User: The target is a GntR-family transcriptional regulator from Clostridium, possibly just one domain of it. The site combines its N-terminal stretch with nearby helices and loops, and the binder is an antibody Fv.

Target: MIKIIFDSETPIYLQLKNEIIKAIARGELEDGESLPSIRDLSVDIGVNLHTINKAYNLLKDEGYLIIDRRKGAIVNIKKNSKEEFIKSIDEDIEVFVSSCICKGVSKNEINKIISDKYDFIKK

Starting design: VH: QVQLVQSGAEVKKPGASVKVSCKASGYSFSNNLINWMRQAPGQGLEWMGWIFTKDRKTTYADKFQGRVTFTLDTSISTAYMELSRLRSDDTAVYYCARLIYDSRTGDITEIWGQGTLVTVSS VL: DVVMTQSPLSLPVTLGQPASISCRSSQSPSKFLINTAPHWYLQKPGQSPQLLIYEVSNRVSGVPDRFSGSGSGTDFTLKISRVEAEDVGVYYCMQLAAGRRTFGQGTKLEIK

Structure prediction before any mutation:
Amino acid sequence: MIKIIFDSETPIYLQLKNEIIKAIARGELEDGESLPSIRDLSVDIGVNLHTINKAYNLLKDEGYLIIDRRKGAIVNIKKNSKEEFIKSIDEDIEVFVSSCICKGVSKNEINKIISDKYDFIKK
Amino acid sequence: QVQLVQSGAEVKKPGASVKVSCKASGYSFSNNLINWMRQAPGQGLEWMGWIFTKDRKTTYADKFQGRVTFTLDTSISTAYMELSRLRSDDTAVYYCARLIYDSRTGDITEIWGQGTLVTVSS
Amino acid sequence: DVVMTQSPLSLPVTLGQPASISCRSSQSPSKFLINTAPHWYLQKPGQSPQLLIYEVSNRVSGVPDRFSGSGSGTDFTLKISRVEAEDVGVYYCMQLAAGRRTFGQGTKLEIK
């Protein structure tokens, strides 16, 4: 389901966060589904509990999961968070597009890349 | 294009220590997870542990905890395995290995050193 | 600790015939973390081990398509559809758990 690359420049907590988001988008983790406990995942990956906890807290803050007292971390995609999300990425998107323009990547080229990513993930 | 070249065979007496080197070439030594394995004559593969070259963090197999030490000399792209208080049942070929992940293609491969025979005899 | 049990330990095969090697894990790989999924190695006579199949079924680039891996739960299989002389050696399965590697005992494949 998810894969961690130990010799990546990307920190493990960020990889874990990103891989969980992708797994939710692919339908491999469904709304209401429980994630592994922080302790179990720490054992499976071989990293300390703080690393896993950091990833789970980021996912909670970004609206991908909630913490239930009995069940632990549960996938929960907030309804009506679309407009808030779009506002939150506005500056990042402007910088991304500006970088494309600076590097000579056309609008058609980047639109094709984005479309291909949607097709790959939603399969 | 990464190669792992190990130091030559060694003969040791019981109670001594041995230090095997594993030199990387071809690509960057930084950000590597170097695994160490051994293989006694006629036996299977046995994992000894790993060292991460970025921060020098180590994990040792329980069997070797307290007798094995992994170190690095990053100036010459070399990892070392030192095994102390040698016994005759430490006679084995010792290997270093590294997983290579191609982020562009998602392909995985693994490069092994040629092996270092350590013979422990009185 | 995880224990990997291979069967058979000795596998004489007629050239051109299929071969199958089984590996059973004492602990199922994580369904959540694919990193724990077993790998297969070949050690040809006089050589270092080489990675053949990673994460159950993915062939390393350059490995012939006559090699295939499959399995789920605790049971995993390496198959060779048509054995060639260059396939002689010892095959190992390996599972990663908590950053630790556990190898099977090895299966020695020989031509009859």

How should I read the comparisons?

Advisor: Every structure and outcome here is a prediction, and none rests on a binding measurement. Each mutant is compared with the baseline, the best design so far. Numbering is sequential along each chain, not by an antibody scheme.

User: What does VL N35→F do?

Advisor: This mutant scores below the baseline. In CDR-L1, N35 lies against target K3 and I4 and hydrogen-bonds to the I4 backbone. Phenylalanine cannot make that side-chain bond, a plausible cause, though the mutant has no reliable modelled pose to inspect.

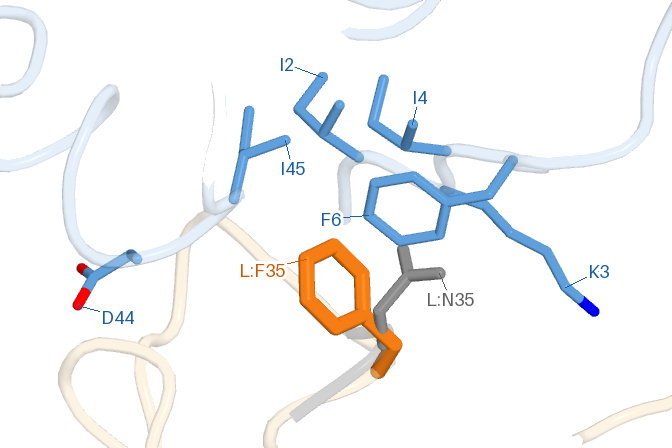
VL N35→F near target K3 and I4, with the old side chain gray, the new one orange and target residues blue. Only one of the repeated predictions is pictured each time, with dashes for its possible hydrogen bonds; the description keeps to bonds found in a majority of the models.

User: And VL N35→D?

Advisor: It is less likely to bind, by the model. Its placement is uncertain, but aspartate lacks the amide hydrogen-bond donor of asparagine, which the target's I4 backbone may need.

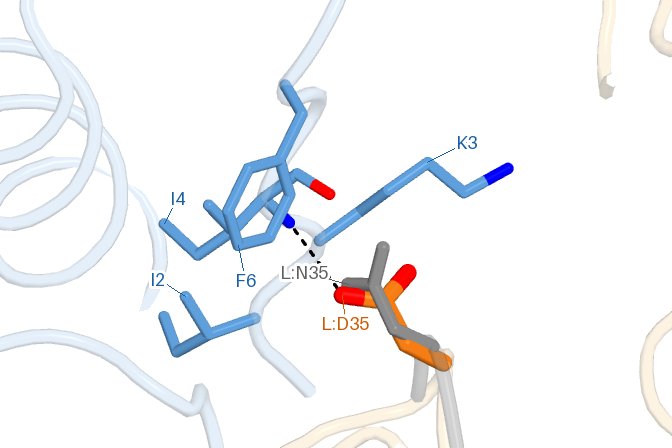
VL N35→D with target I2, K3, I4 and F6.

User: What about VL L33→F?

Advisor: This mutation is expected to enhance affinity and joins the baseline. Leucine touches target I4, D44 and I45. Phenylalanine keeps those contacts and also reaches I2, L16 and L41, while VL I34 picks up target M1. The larger ring probably fills the hydrophobic space between the N-terminal stretch and the helices more completely.

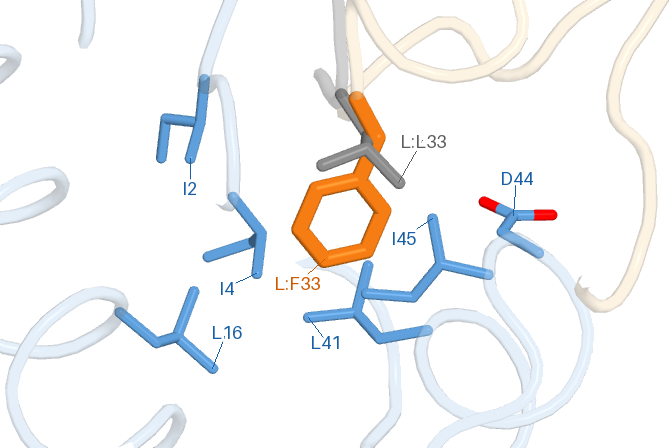
VL L33→F among target I2, I4, L16, L41 and I45.

User: With VL F33 in place, how does VL N35→D fare?

Advisor: It scores far below the new baseline. Asparagine still meets target K3 and bonds to the I4 backbone, whereas the aspartate mutant again cannot be placed reliably. Fuller packing nearby apparently does not make the amide dispensable.

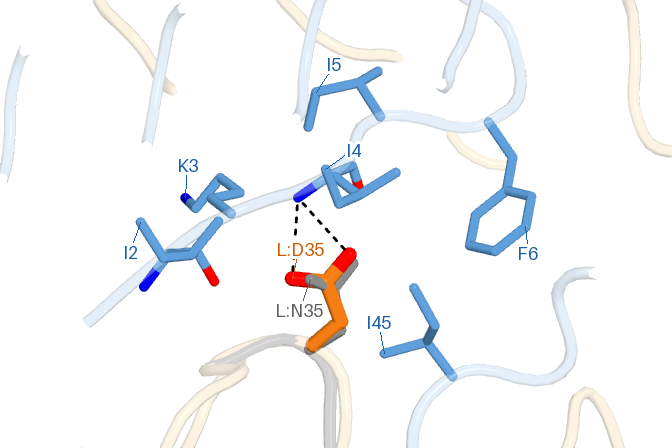
VL N35→D beside target I2 through F6.

User: What happens with VH F52→L?

Advisor: By the model, this mutant is more likely to bind, so it becomes the baseline. Just before the change, F52 in CDR-H2 rests against target F6. Leucine meets target D7 instead, and VH N31 gains a hydrogen bond to the D7 backbone. The smaller side chain may let VH settle better against this loop.

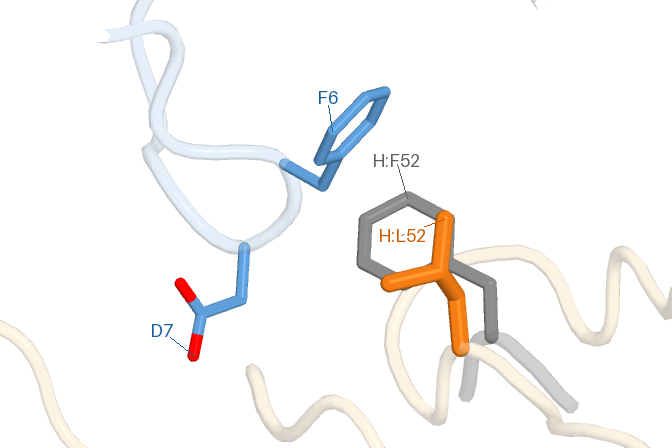
VH F52→L with target F6 and D7.

User: And VL A97→V?

Advisor: It is expected to reduce affinity. Alanine in CDR-L3 only grazes target D44, and valine merely brushes V43 and D44. Such faint contacts do not explain the loss.

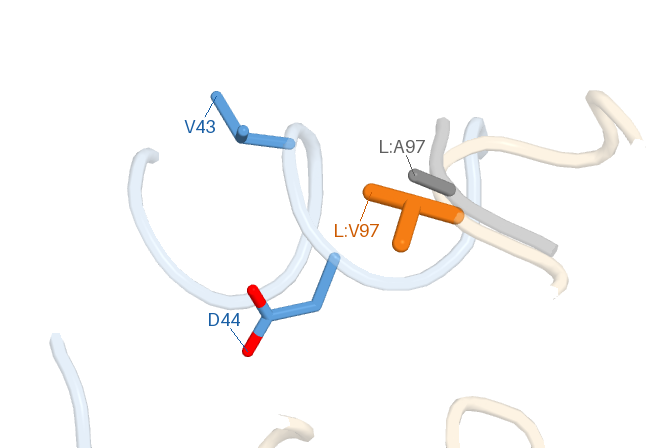
VL A97→V near target V43 and D44.

User: How does VL F32→G compare?

Advisor: The mutant is far less likely to bind, by the model. In CDR-L1, F32 shares a backbone hydrogen bond with target I2 and nestles against I2, I20, P36 and L41. With glycine, no dependable pose emerges, suggesting that the ring anchors the loop, although added flexibility could also matter.

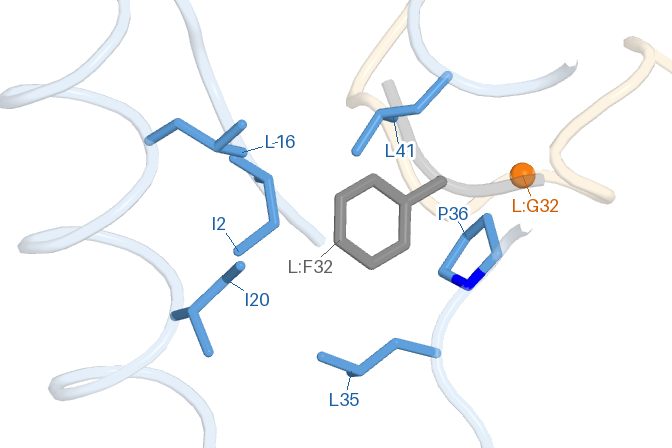
VL F32→G among target I2, I20, P36 and L41.

User: What about VH S103→G?

Advisor: It scores about level with the baseline, which stays unchanged. Neither serine nor glycine makes a lasting target contact from this CDR-H3 position, so there is probably little to lose.

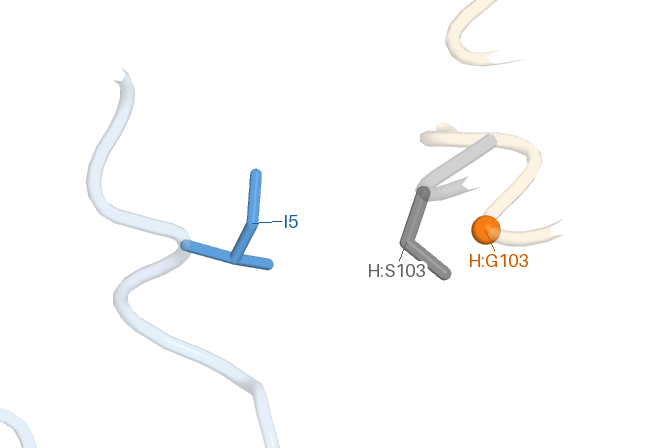
VH S103→G shown with target I5.

User: What does VL S30→Q do?

Advisor: It is expected to reduce affinity sharply. Serine in CDR-L1 touches target D44 and hydrogen-bonds to it. Glutamine keeps both interactions and adds target P36, and VL K31 gains a salt bridge with target E33. However, VL F32 trades target I2, I20 and L41 for L29 and E33. The new contacts seem a poor exchange for that hydrophobic packing.

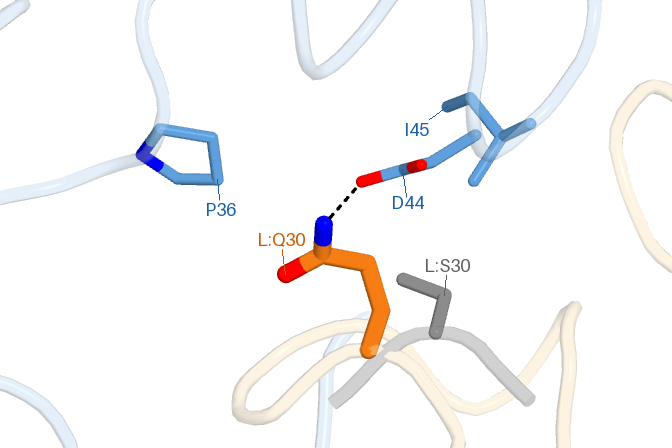
VL S30→Q with target P36, D44 and I45.

User: And VL S30→T?

Advisor: This mutant also scores far below the baseline. Threonine still touches target D44 but loses the hydrogen bond, despite having a hydroxyl. Taken together, the two mutants suggest that serine is small enough to make this bond without disturbing the loop.

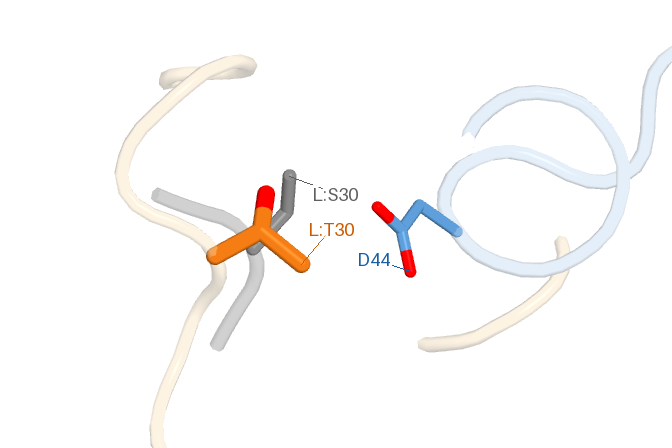
VL S30→T beside target D44.

User: How does VL F33→M fare?

Advisor: By the model, it is much less likely to bind. Methionine retains target I2, L41 and I45 but gives up I4, L16 and D44. VL S30 also loses its packing against target D44, and VL I34 against target M1, while VL F32 gains target L29 and L35. A flexible hydrophobic chain apparently cannot replace the broad ring.

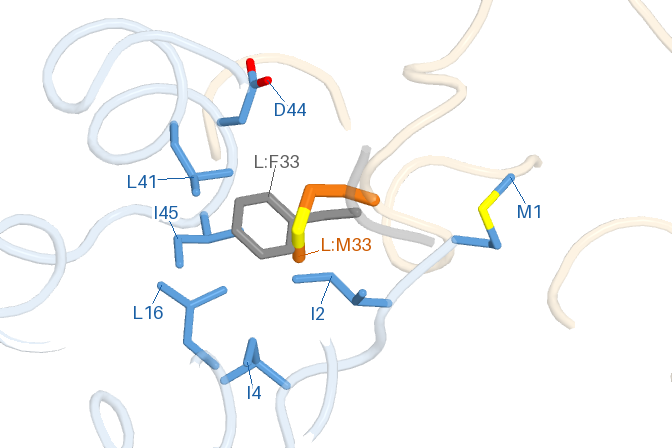
VL F33→M among target I2, I4, L16, L41 and D44.

User: What about VH S103→M?

Advisor: Predicted affinity is essentially unchanged, and serine stays. Methionine reaches target I5 where serine has no stable contact, but the extra contact brings no evident benefit.

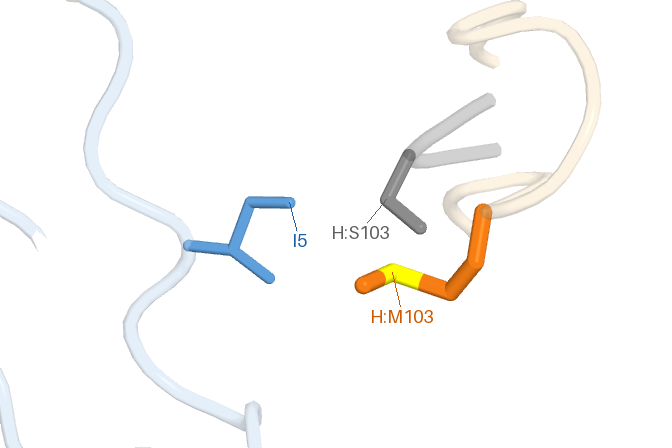
VH S103→M shown with target I5.

User: What happens with VL G99→M?

Advisor: It scores above the baseline and is carried forward. Glycine in CDR-L3 makes a backbone hydrogen bond with target I45. Methionine gives that up and lies against target F6, so the new hydrophobic contact plausibly outweighs the lost bond.

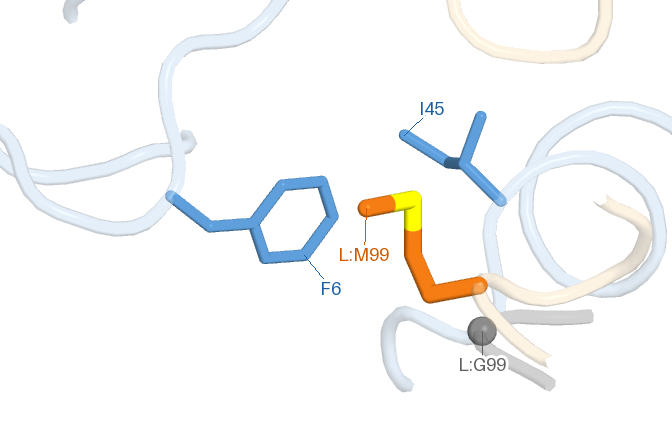
VL G99→M with target F6 and I45.

User: And VL F32→Y?

Advisor: This mutation is expected to reduce affinity. Tyrosine preserves the backbone bond to target I2 and the contacts with P36 and L41, but loses the packing against I2 and I20. Its hydroxyl may be poorly suited to that nonpolar patch.

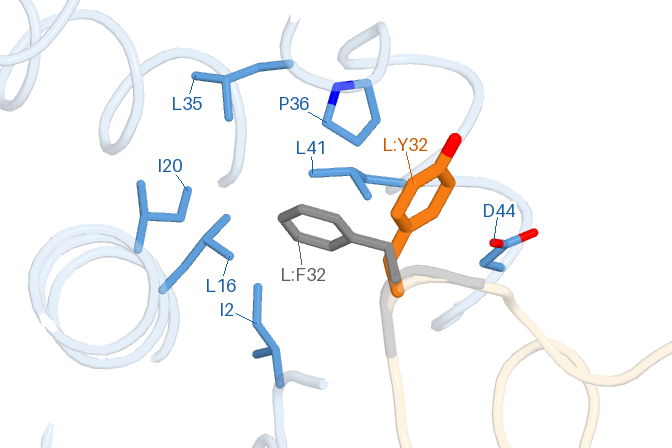
VL F32→Y among target I2, I20, P36 and L41.

User: How does VL F33→V compare?

Advisor: It scores far below the baseline. Valine keeps only target D44 and I45, losing I2, I4, L16 and L41. VL F32 gains target L29 and L35, and VL I34 gains target I2, but these do not appear to compensate for so short a side chain.

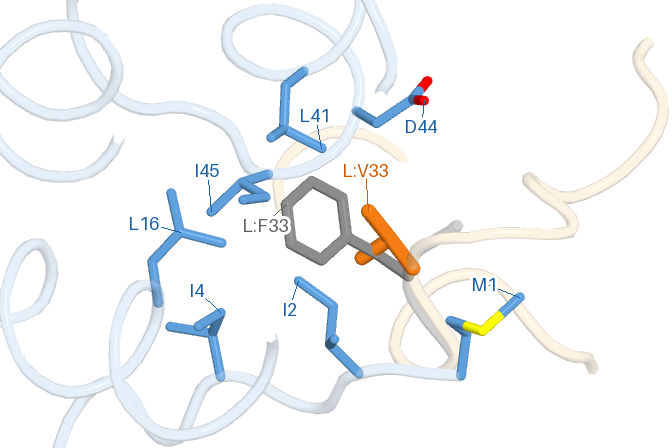
VL F33→V among target I2, I4, L16, L41 and I45.

User: Which design is best overall?

Advisor: The one combining VL L33→F, VH F52→L and VL G99→M, which scores far above the start.

Final design: VH: QVQLVQSGAEVKKPGASVKVSCKASGYSFSNNLINWMRQAPGQGLEWMGWILTKDRKTTYADKFQGRVTFTLDTSISTAYMELSRLRSDDTAVYYCARLIYDSRTGDITEIWGQGTLVTVSS VL: DVVMTQSPLSLPVTLGQPASISCRSSQSPSKFFINTAPHWYLQKPGQSPQLLIYEVSNRVSGVPDRFSGSGSGTDFTLKISRVEAEDVGVYYCMQLAAMRRTFGQGTKLEIK

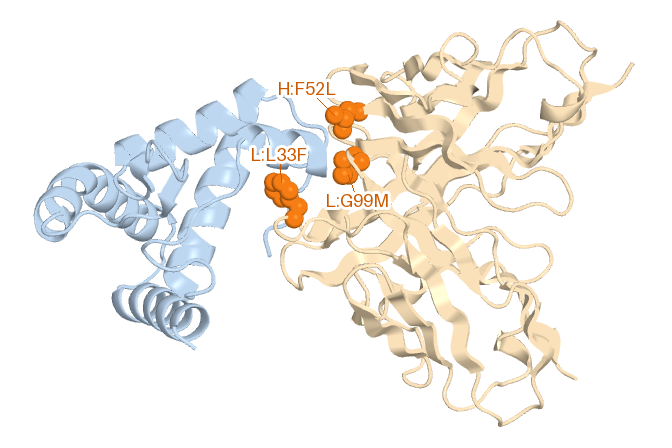
The whole final complex, with the target pale blue, the binder pale orange and side chains that differ from the start as orange spheres.

User: What does this target want from a binder?

Advisor: The predictions favor an interface centered on CDR-L1. Phenylalanines at VL 32 and 33 cover the hydrophobic surface around target I2, I4, L16, I20, L41 and I45. Small polar residues flank them, with VL S30 bonding to target D44 and VL N35 to the target's I4 backbone. Leucine is preferred to phenylalanine at VH 52, though it has no clear contact in the final complex, and methionine at VL 99 reaches target F6.

Backbone bonds join VL F32 and I34 to target I2, and VL A98 to target D44. Salt bridges link VH R98 to target D7 and VL E55 to target K3, though no mutant tests them.

The predictions argue against glycine or tyrosine at VL 32, aliphatic side chains at VL 33, larger ones at VL 30 or 97, and aspartate or phenylalanine at VL 35. VH 103 tolerates glycine and methionine without benefit. Keeping both CDR-L1 rings seated and their flanking hydrogen bonds intact appears to matter more than adding contacts at the edge.